Q: The target is a bacterial non-heme iron oxygenase ferredoxin subunit: MAMEKIAKLEDIPEGTMQHVEVGLEDVAIYHTSDGVYATSDVCTHASEQLSRGRLDGCIVACPKHGGKFDVRTGAAVAFPCVIPLQTFPVEIRDGMVYVDVD

The starting antibody Fv, numbered sequentially along each chain: VH: EVQLVQSGAEVKKPGESLKISCKGSGYTFTSSIISWVRQMPGKGLEWMGFIFPKVSKTNYAPSFQGQVTISADKSISTAYLQWSSLKASDTAMYYCARFNTKRRAIGFDSWGQGTLVTVSS VL: DIQMTQSPSSLSASVGDRVTITCRASQSIDDILAWYQQKPGKAPKLLIYAASSLQSGVPSRFSGSGSGTDFTLTISSLQPEDFATYYCQQFLTPPLTFGQGTKVEIK

Here is the predicted structure of the unmutated complex.
Amino acid sequence: MAMEKIAKLEDIPEGTMQHVEVGLEDVAIYHTSDGVYATSDVCTHASEQLSRGRLDGCIVACPKHGGKFDVRTGAAVAFPCVIPLQTFPVEIRDGMVYVDVD
Amino acid sequence: EVQLVQSGAEVKKPGESLKISCKGSGYTFTSSIISWVRQMPGKGLEWMGFIFPKVSKTNYAPSFQGQVTISADKSISTAYLQWSSLKASDTAMYYCARFNTKRRAIGFDSWGQGTLVTVSS
Amino acid sequence: DIQMTQSPSSLSASVGDRVTITCRASQSIDDILAWYQQKPGKAPKLLIYAASSLQSGVPSRFSGSGSGTDFTLTISSLQPEDFATYYCQQFLTPPLTFGQGTKVEIK
């Protein structure tokens, strides 16, 4: 497991999300009340940054067409989004966010 | 290496049931959708549907809705395509394929070797 | 549903020729298009994704272009191993439709 340290958890307040670049991947980190999750930041419908959208609980809405995904699973949960997002394993160690993009 | 290994060729009669399999390895099986694609003899590729194994969510092409069942067993990284009652018109090659969404939606970058299903009287 | 129409349905060309295959979508799919090569008795192989990005391990003589509704696959210098059938596919929205295919014969 090739976990990379990417951010301080305190820099991503609960209820917010942050764009980070990890190697060649554009990644969104979501700090929800249920935990910290990571997905591709690229909407599968419109190639828009999801981190520029809205996060409501564990549901992220794409800014362009309003399609939605569950950030915990990557599943598309509202039309026009149908194809799921890639998700990445996340670990929190000593207040730091680690992500495996491989 | 990402690999998709399908079950072997089948020779069946009309009315019989069938379940063919596609076992994935070399990636996190639950993180990608698996599609089934039909190719009738001498014809092109037809997308049948997919399953997202993490949440067991399926999506079918309209012409295949109600005609086949797509399922998965996450514990053995295997997707299935099944018929309750085969027809002669089901004679075809069936492929499974993994959809890659790394960085962006890419497409079917890994394919199984195909399962030939022959249905004849 | 989004229909994908390829042209031509088949073509013959000599080794070294530049070959162009087109694909038209019935409505805009932005660049959400892939090209596949299929040889007889084999599974399809991904060549191009995002309309113009070359998949890893694919020879540089293959290229893709286009956006919206009109897309092109080009083989800059046809090789004997390129005799195959080529398919485009959109994956903007299900059903994830393929074009009908273009058979390339080496002559």
């Amino acid at each position: 497991m090739a976990m990379e340290k990417i951010a301080k958890l305190e820099d991503i307040p609960e209820g917010t999300m942050q764009h980070v670049e990890v190697g060649l991947e554009d990644v969104a980190i979501y700090h929800t009340s249920d935990g910290v999750y990571a997905t591709s930041d690229v909407c599968t419908h419109a190639s828009e940054q999801l981190s520029r959208g809205r996060l409501d609980g564990c549901i992220v809405a794409c800014p362009k067409h309003g399609g939605k995904f569950d950030v915990r699973t990557g599943a598309a949960v509202a039309f026009p989004c149908v194809i799921p997002l890639q998700t990445f394993p996340v670990e929190i160690r000593d207040g730091m966010v680690y992500v495996d993009v491989d | 290496e990402v690999q998709l290994v399908q079950s072997g060729a089948e020779v069946k009669k009309p009315g019989e049931s069938l379940k063919i399999s596609c076992k994935g390895s070399g990636y996190t099986f639950t993180s990608s959708i698996i599609s089934w694609v039909r190719q009738m003899p001498g014809k092109g590729l037809e997308w049948m549907g997919f399953i997202f194994p993490k949440v067991s969510k399926t999506n079918y092409a309209p012409s295949f809705q109600g005609q086949v069942t797509i399922s998965a067993d996450k514990s053995i990284s295997t997707a299935y395509l099944q018929w309750s009652s085969l027809k002669a018109s089901d004679t075809a090659m069936y492929y499974c394929a993994r959809f890659n969404t790394k960085r962006r939606a890419i497409g079917f970058d890994s394919w199984g070797q195909g399962t030939l299903v022959t249905v004849s009287s | 549903d989004i229909q994908m129409t390829q042209s031509p349905s088949s073509l013959s060309a000599s080794v070294g020729d530049r070959v162009t295959i087109t694909c038209r979508a019935s409505q805009s799919i932005d660049d959400i298009l892939a090209w596949y090569q299929q040889k007889p008795g084999k599974a399809p192989k991904l060549l191009i994704y995002a309309a113009s990005s070359l998949q890893s391990g694919v020879p540089s003589r293959f290229s893709g272009s286009g956006s919206g509704t009109d897309f092109t696959l080009t083989i800059s210098s046809l090789q004997p191993e390129d005799f195959a059938t080529y398919y485009c596919q959109q994956f903007l929205t299900p059903p994830l439709t393929f074009g009908q295919g273009t058979k390339v014969e080496i002559k």

A: All structures and effects on binding here are computational predictions, not measurements.

Q: How would binding shift with K to R at VH position 102 and F to L at VL position 91? K102 makes a salt bridge to target E25 and a hydrogen bond to the target's V101 backbone, while F91 grazes target I83.

A: It is predicted to strengthen, so this becomes the reference. R102 keeps both bonds and also reaches target Q86, while L91 still grazes I83. Arginine's longer reach may help, though the two mutations share the result.

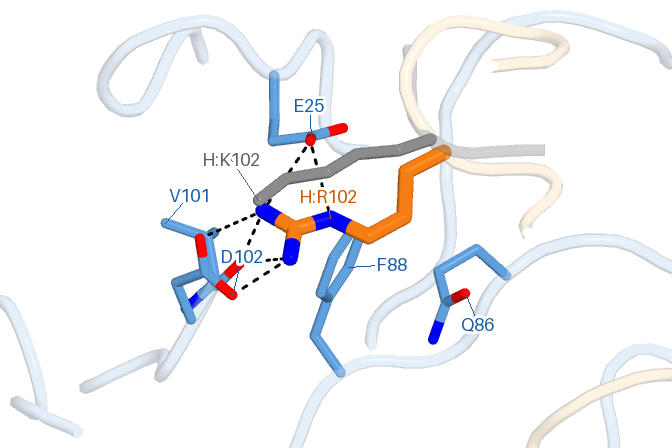
VH K to R at position 102, with the old side chain gray, the new one orange, and target E25, Q86 and V101 blue. Dashes in these pictures mark polar contacts in a single prediction; the text goes by what most predictions agree on, which may be fewer bonds.

Q: Does I to R at VL position 32 make a better or worse binder? I32, in CDR-L1, has no lasting target contact.

A: A better one, by prediction, and the new reference. R32 hydrogen-bonds to the target's C43 backbone, and VH CDR-H3 gains bonds to target Q86, D102 and E25. Arginine probably supplies a donor that isoleucine lacks.

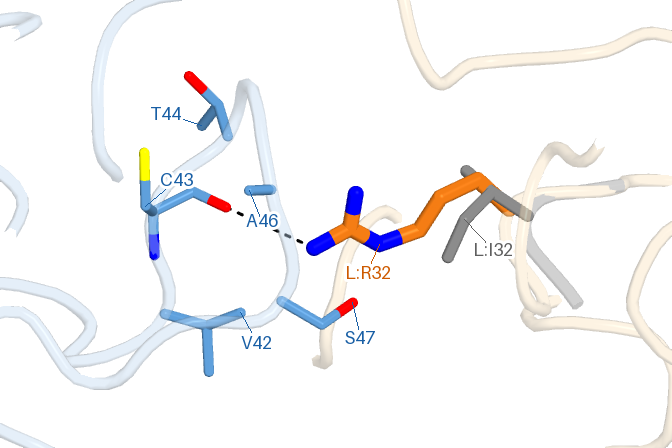
VL I to R at position 32, with target C43, T44 and S47.

Q: What happens to affinity with S to G at VH position 31, I to L at VH position 33 and P to N at VL position 94? S31 brushes target Q86, I33 rests on target P84, and P94 covers target V82 and I83.

A: Predicted affinity falls sharply, so the reference stays. G31 and L33 keep their contacts, but N94 only skims V82. Lost nonpolar contact could contribute, though no mutation is isolated.

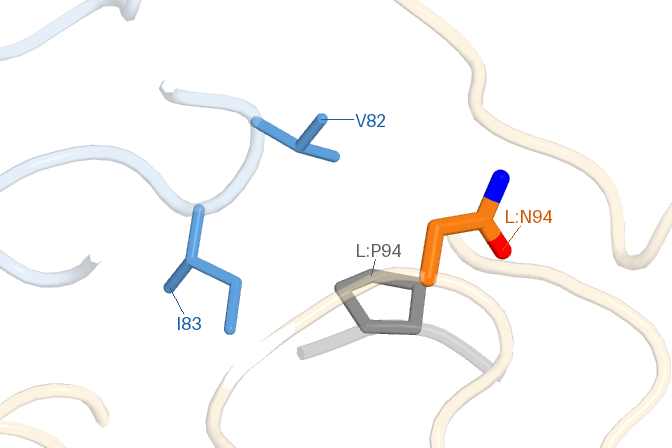
VL P to N at position 94, with target V82 and I83.

Q: Do Y to L at VL position 49 and L to F at VL position 92 strengthen the hold? Framework Y49 grazes target L24, and L92 lightly meets target T44, H45 and I83.

A: No, modelled binding weakens, and neither is kept. L49 loses contact, while F92 lies against target H45 and bonds to it through the backbone. VH contacts around target A75, V82 and I83 rearrange, perhaps offsetting that gain.

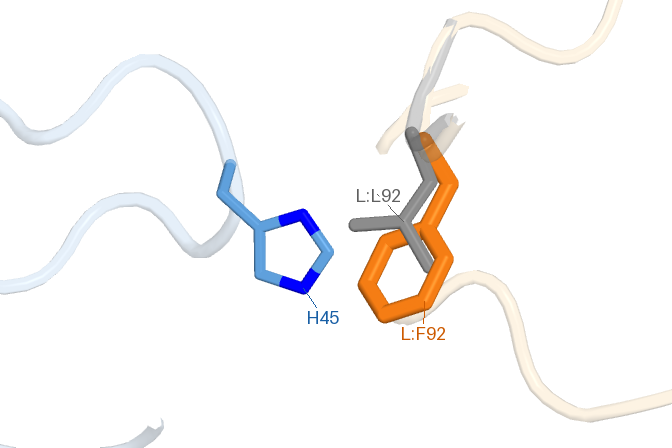
VL L to F at position 92 beside target H45, with the old binder overlaid on the new pose.

Q: Before I order R to E at VL position 32, does it hurt binding? R32 bonds to the target's C43 backbone.

A: Yes, predicted binding suffers badly, so R32 stays. E32 only brushes target S47, and VH bonds to target Q86 and D102 disappear. A carboxylate cannot donate to a backbone carbonyl, which likely explains the lost C43 bond.

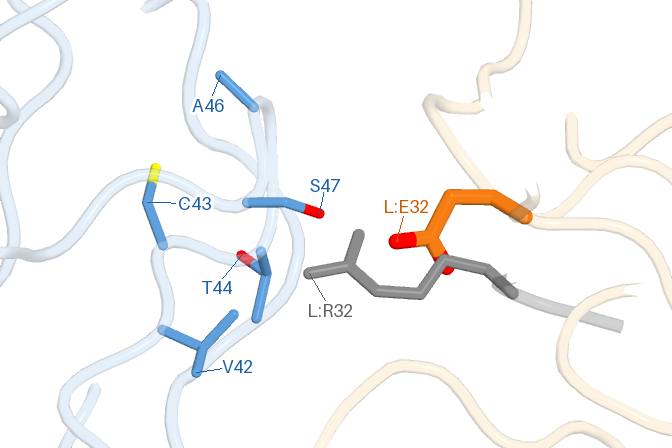
VL R to E at position 32, with target C43 and S47.

Q: Rate S to N at VH position 31, I to L at VH position 33 and R to I at VL position 32: helps, hurts or neutral? The old residues meet target Q86 (lightly), P84 and C43, respectively.

A: The set is predicted to hurt and is dropped. L33 still rests on P84, but N31 and I32 have no stable contact. Undoing the helpful arginine plausibly accounts for some of the loss.

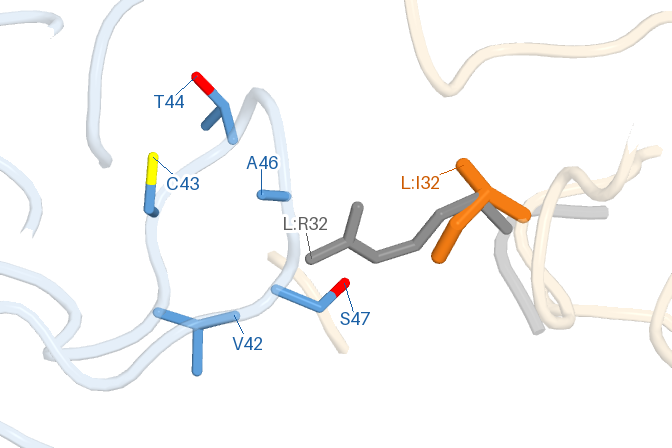
VL R to I at position 32, with target C43, T44 and S47.

Q: How would binding shift with R to K at VH position 103 and R to F at VH position 104? R103 lies along target L24 and bonds through its backbone to target E25, while R104 grazes target V42.

A: It would likely weaken, so both arginines stay. K103 only skims E25, and F104 makes no lasting contact. Losing positive charge near target E25 and D26 may matter, as may lysine's shorter reach.

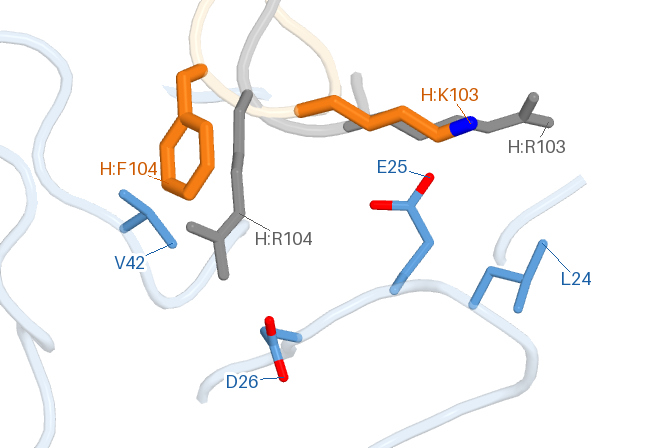
VH R to K at position 103 and R to F at position 104, with target L24, E25, D26 and V42.

Q: Is the binder better or worse with F to L at VH position 50? F50, in CDR-H2, sits against target I83.

A: Much worse in the prediction, so F50 stays. L50 loses touch with the target, and VH bonds to target Q86 and E25 go too. The ring probably fills space that leucine cannot, supporting the surrounding interface.

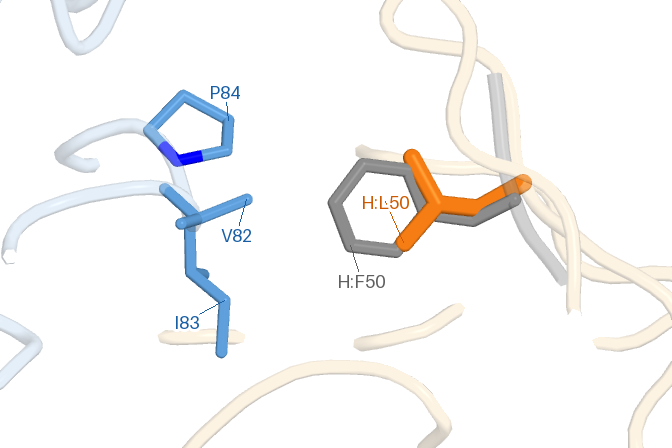
VH F to L at position 50, with target V82, I83 and P84.

Q: What happens to affinity with V to P at VH position 55? V55 nestles against target T73 and A75.

A: Computed affinity drops steeply, and valine stays. P55 meets the same residues, so its own contacts do not explain this. Proline may distort CDR-H2, since neighbouring K54 slips off target T73.

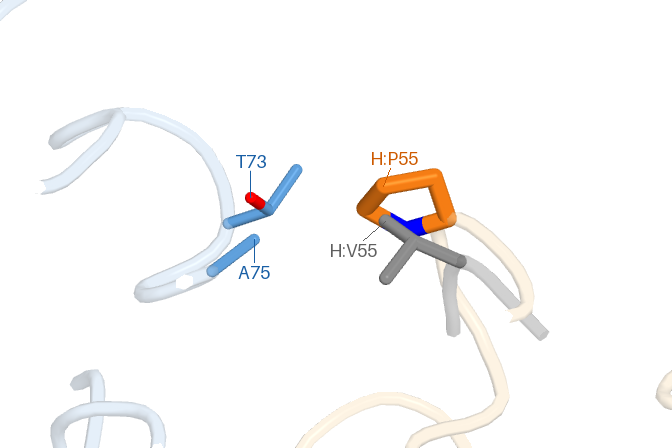
VH V to P at position 55, with target T73 and A75.

Q: Do F to Y at VH position 52, F to L at VH position 99 and P to V at VL position 94 strengthen the hold? F52 covers target A75 and P84, F99 meets target I83, and P94 meets target V82 and I83.

A: Yes, predicted binding strengthens, and all three enter the reference. Y52 keeps its contacts and adds a hydrogen bond to the target's T73 backbone. L99 retains I83, and V94 retains only V82. The added hydroxyl is an appealing explanation, but it is not tested alone.

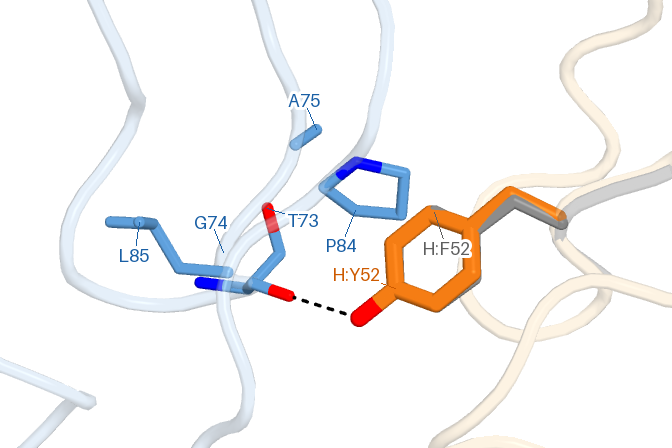
VH F to Y at position 52, with target T73, A75 and P84.

Q: Before I order D to N at VL position 31 and L to R at VL position 91, do they hurt? D31 brushes target S47, and L91 brushes target I83.

A: Yes, modelled binding suffers greatly, so neither is kept. N31 loses contact. R91 reaches I83 and bonds to the target's T44 backbone, but VL R32 loses its bonds to target C43 and T44. The two arginines may compete for one site.

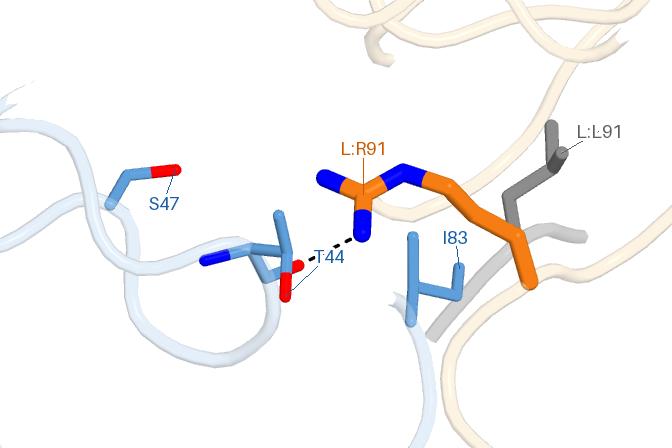
VL L to R at position 91, with target T44, S47 and I83.

Q: Rate R to I at VH position 102 with T to A at VL position 93. R102 engages target E25, Q86, F88 and V101, while T93 skims target F79 and V82.

A: The pair is predicted to hurt badly and is discarded. I102 retains only Q86, and A93 loses contact. The missing salt bridge and hydrogen bond at 102 are the likelier cause, though both mutations could contribute.

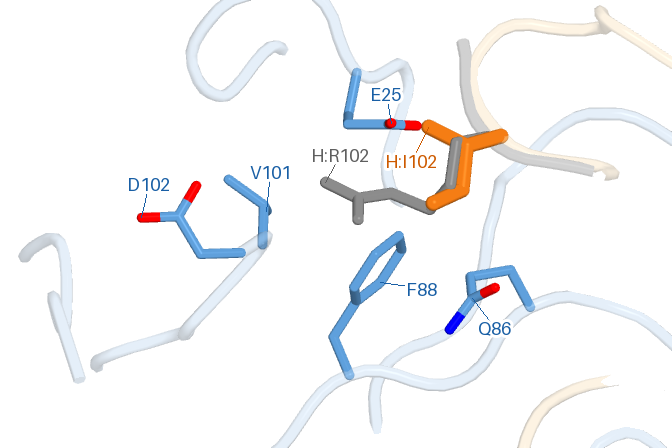
VH R to I at position 102, with target E25, Q86, F88 and V101.

Q: How would binding shift with L back to F at VL position 91? L91 just reaches target I83.

A: It would probably stay about level, so the reference keeps leucine. F91 meets I83 more fully, while VL R32 loses its bond to target C43, and these may cancel. This hints that R102 drove the first design's gain, although the background now differs.

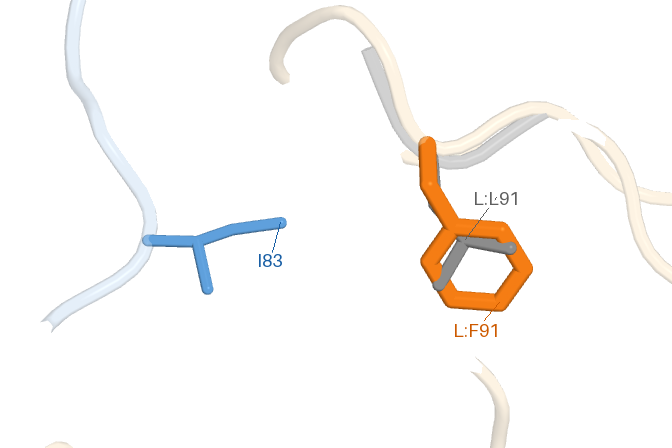
VL L to F at position 91, with target I83.

Q: Does V to N at VL position 94 make a better or worse binder? V94 rests on target V82.

A: Neither; it is predicted to be comparable, and valine stays. N94 only grazes V82, but VH F50 picks up that contact, while VH I106 and VL L91 close on target I83. Neighbours seem to compensate, which casts doubt on N94 alone causing the third design's drop.

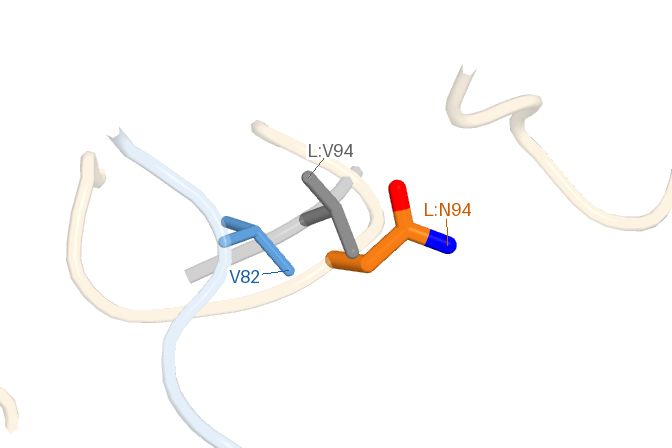
VL V to N at position 94, with target V82.

Q: What happens to affinity with L to Y at VL position 91, where leucine brushes target I83?

A: Expected affinity falls, so leucine stays. Y91 presses on I83, and VL R32 loses its bond to target C43. Phenylalanine does the same without penalty, so these contacts do not explain the difference. The hydroxyl may fit poorly here.

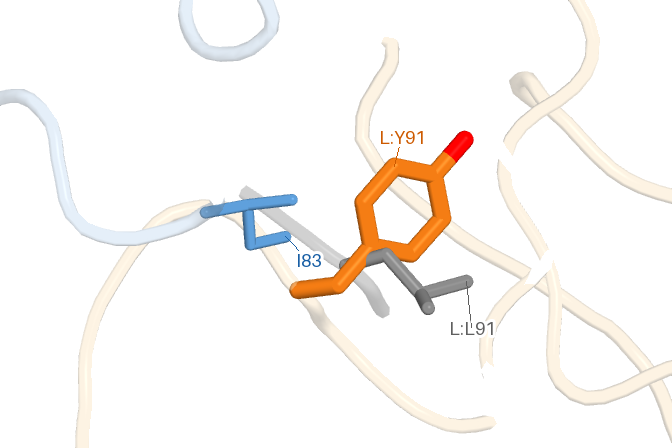
VL L to Y at position 91, with target I83.

Q: Does Y to T at VH position 52 strengthen the hold? Y52 covers target A75 and P84 and bonds to the target's T73 backbone.

A: No, predicted binding gets far weaker, and tyrosine stays. T52 only skims P84, and VH K54 loses its bond to target T87. Threonine has a hydroxyl too, but probably lacks the reach and broad face of a ring.

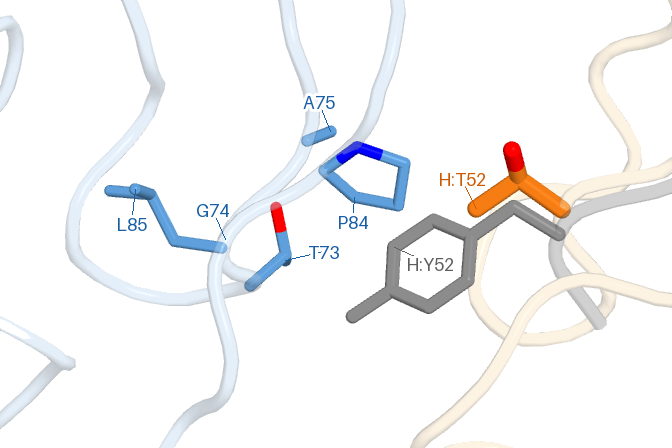
VH Y to T at position 52, with target T73, A75 and P84.

Q: Before I order R to D at VH position 102, does it hurt? R102 pairs with target E25, bonds to the target's V101 backbone and lies against target Q86 and F88.

A: Yes, computed binding suffers severely, so arginine stays. D102 of VH puts a negative charge beside E25, and VH R103 and R104 lose their bonds to target E25 and D26. Repulsion likely unsettles the loop.

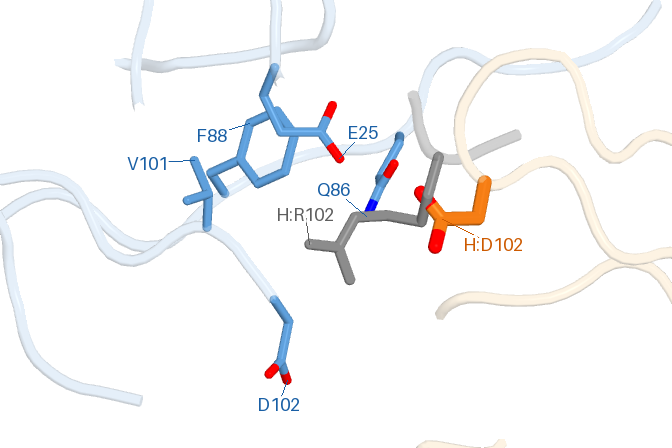
VH R to D at position 102, with target E25, Q86, F88 and V101.

Q: Rate these VL mutations together: R to F at position 32, L to Y at position 92 and V to Y at position 94. R32 bonds to target C43, T44 and S47, L92 meets target H45, and V94 meets target V82.

A: They are predicted to hurt greatly, and none is kept. F32 lies across target T44, H45 and A46, Y92 hydrogen-bonds to H45, and Y94 retains V82. The new contacts probably cannot replace arginine's hydrogen bonds, though three rings may also crowd each other.

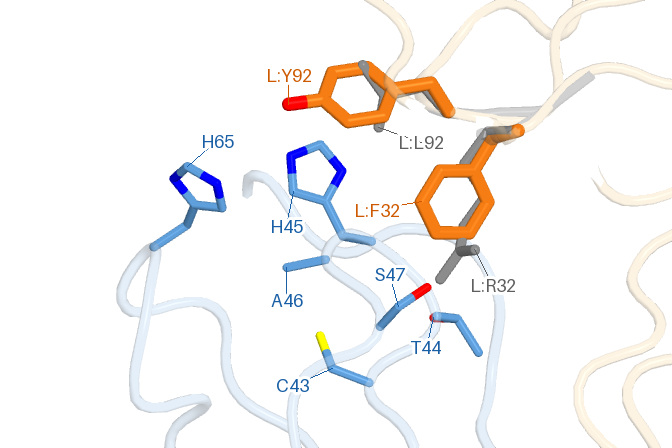
VL R to F at position 32 and L to Y at position 92, with target C43, T44, H45, A46 and S47.

Q: Which design is best overall?

A: The tenth, with a confidently modelled interface and far better predicted binding than the start. It carries Y52, L99 and R102 in VH, and R32, L91 and V94 in VL.

Its sequence: VH: EVQLVQSGAEVKKPGESLKISCKGSGYTFTSSIISWVRQMPGKGLEWMGFIYPKVSKTNYAPSFQGQVTISADKSISTAYLQWSSLKASDTAMYYCARLNTRRRAIGFDSWGQGTLVTVSS VL: DIQMTQSPSSLSASVGDRVTITCRASQSIDDRLAWYQQKPGKAPKLLIYAASSLQSGVPSRFSGSGSGTDFTLTISSLQPEDFATYYCQQLLTVPLTFGQGTKVEIK

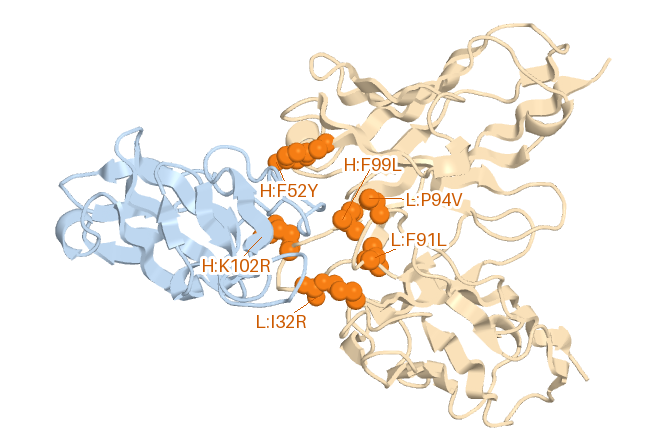
The whole final complex, with the target pale blue, the binder pale orange and side chains that differ from the start as orange spheres.

Q: What does this target want from a binder?

A: The predictions favor arginines at VH 102 to 104, facing the area around acidic target E25 and D26, and another at VL 32 to hydrogen-bond with target C43, T44 and S47. They also favor nonpolar cover for target A75 and V82 to P84, with phenylalanine at VH 50 and a ring at VH 52, where tyrosine also bonds to target T73. VL 91 accepts leucine or phenylalanine, and VL 94 tolerates valine or asparagine.

They disfavor acidic or purely nonpolar residues at VH 102 and VL 32, smaller side chains at VH 50 and 52, proline at VH 55, and tyrosine or possibly arginine at VL 91. A new contact is no sure gain when it costs bonds elsewhere.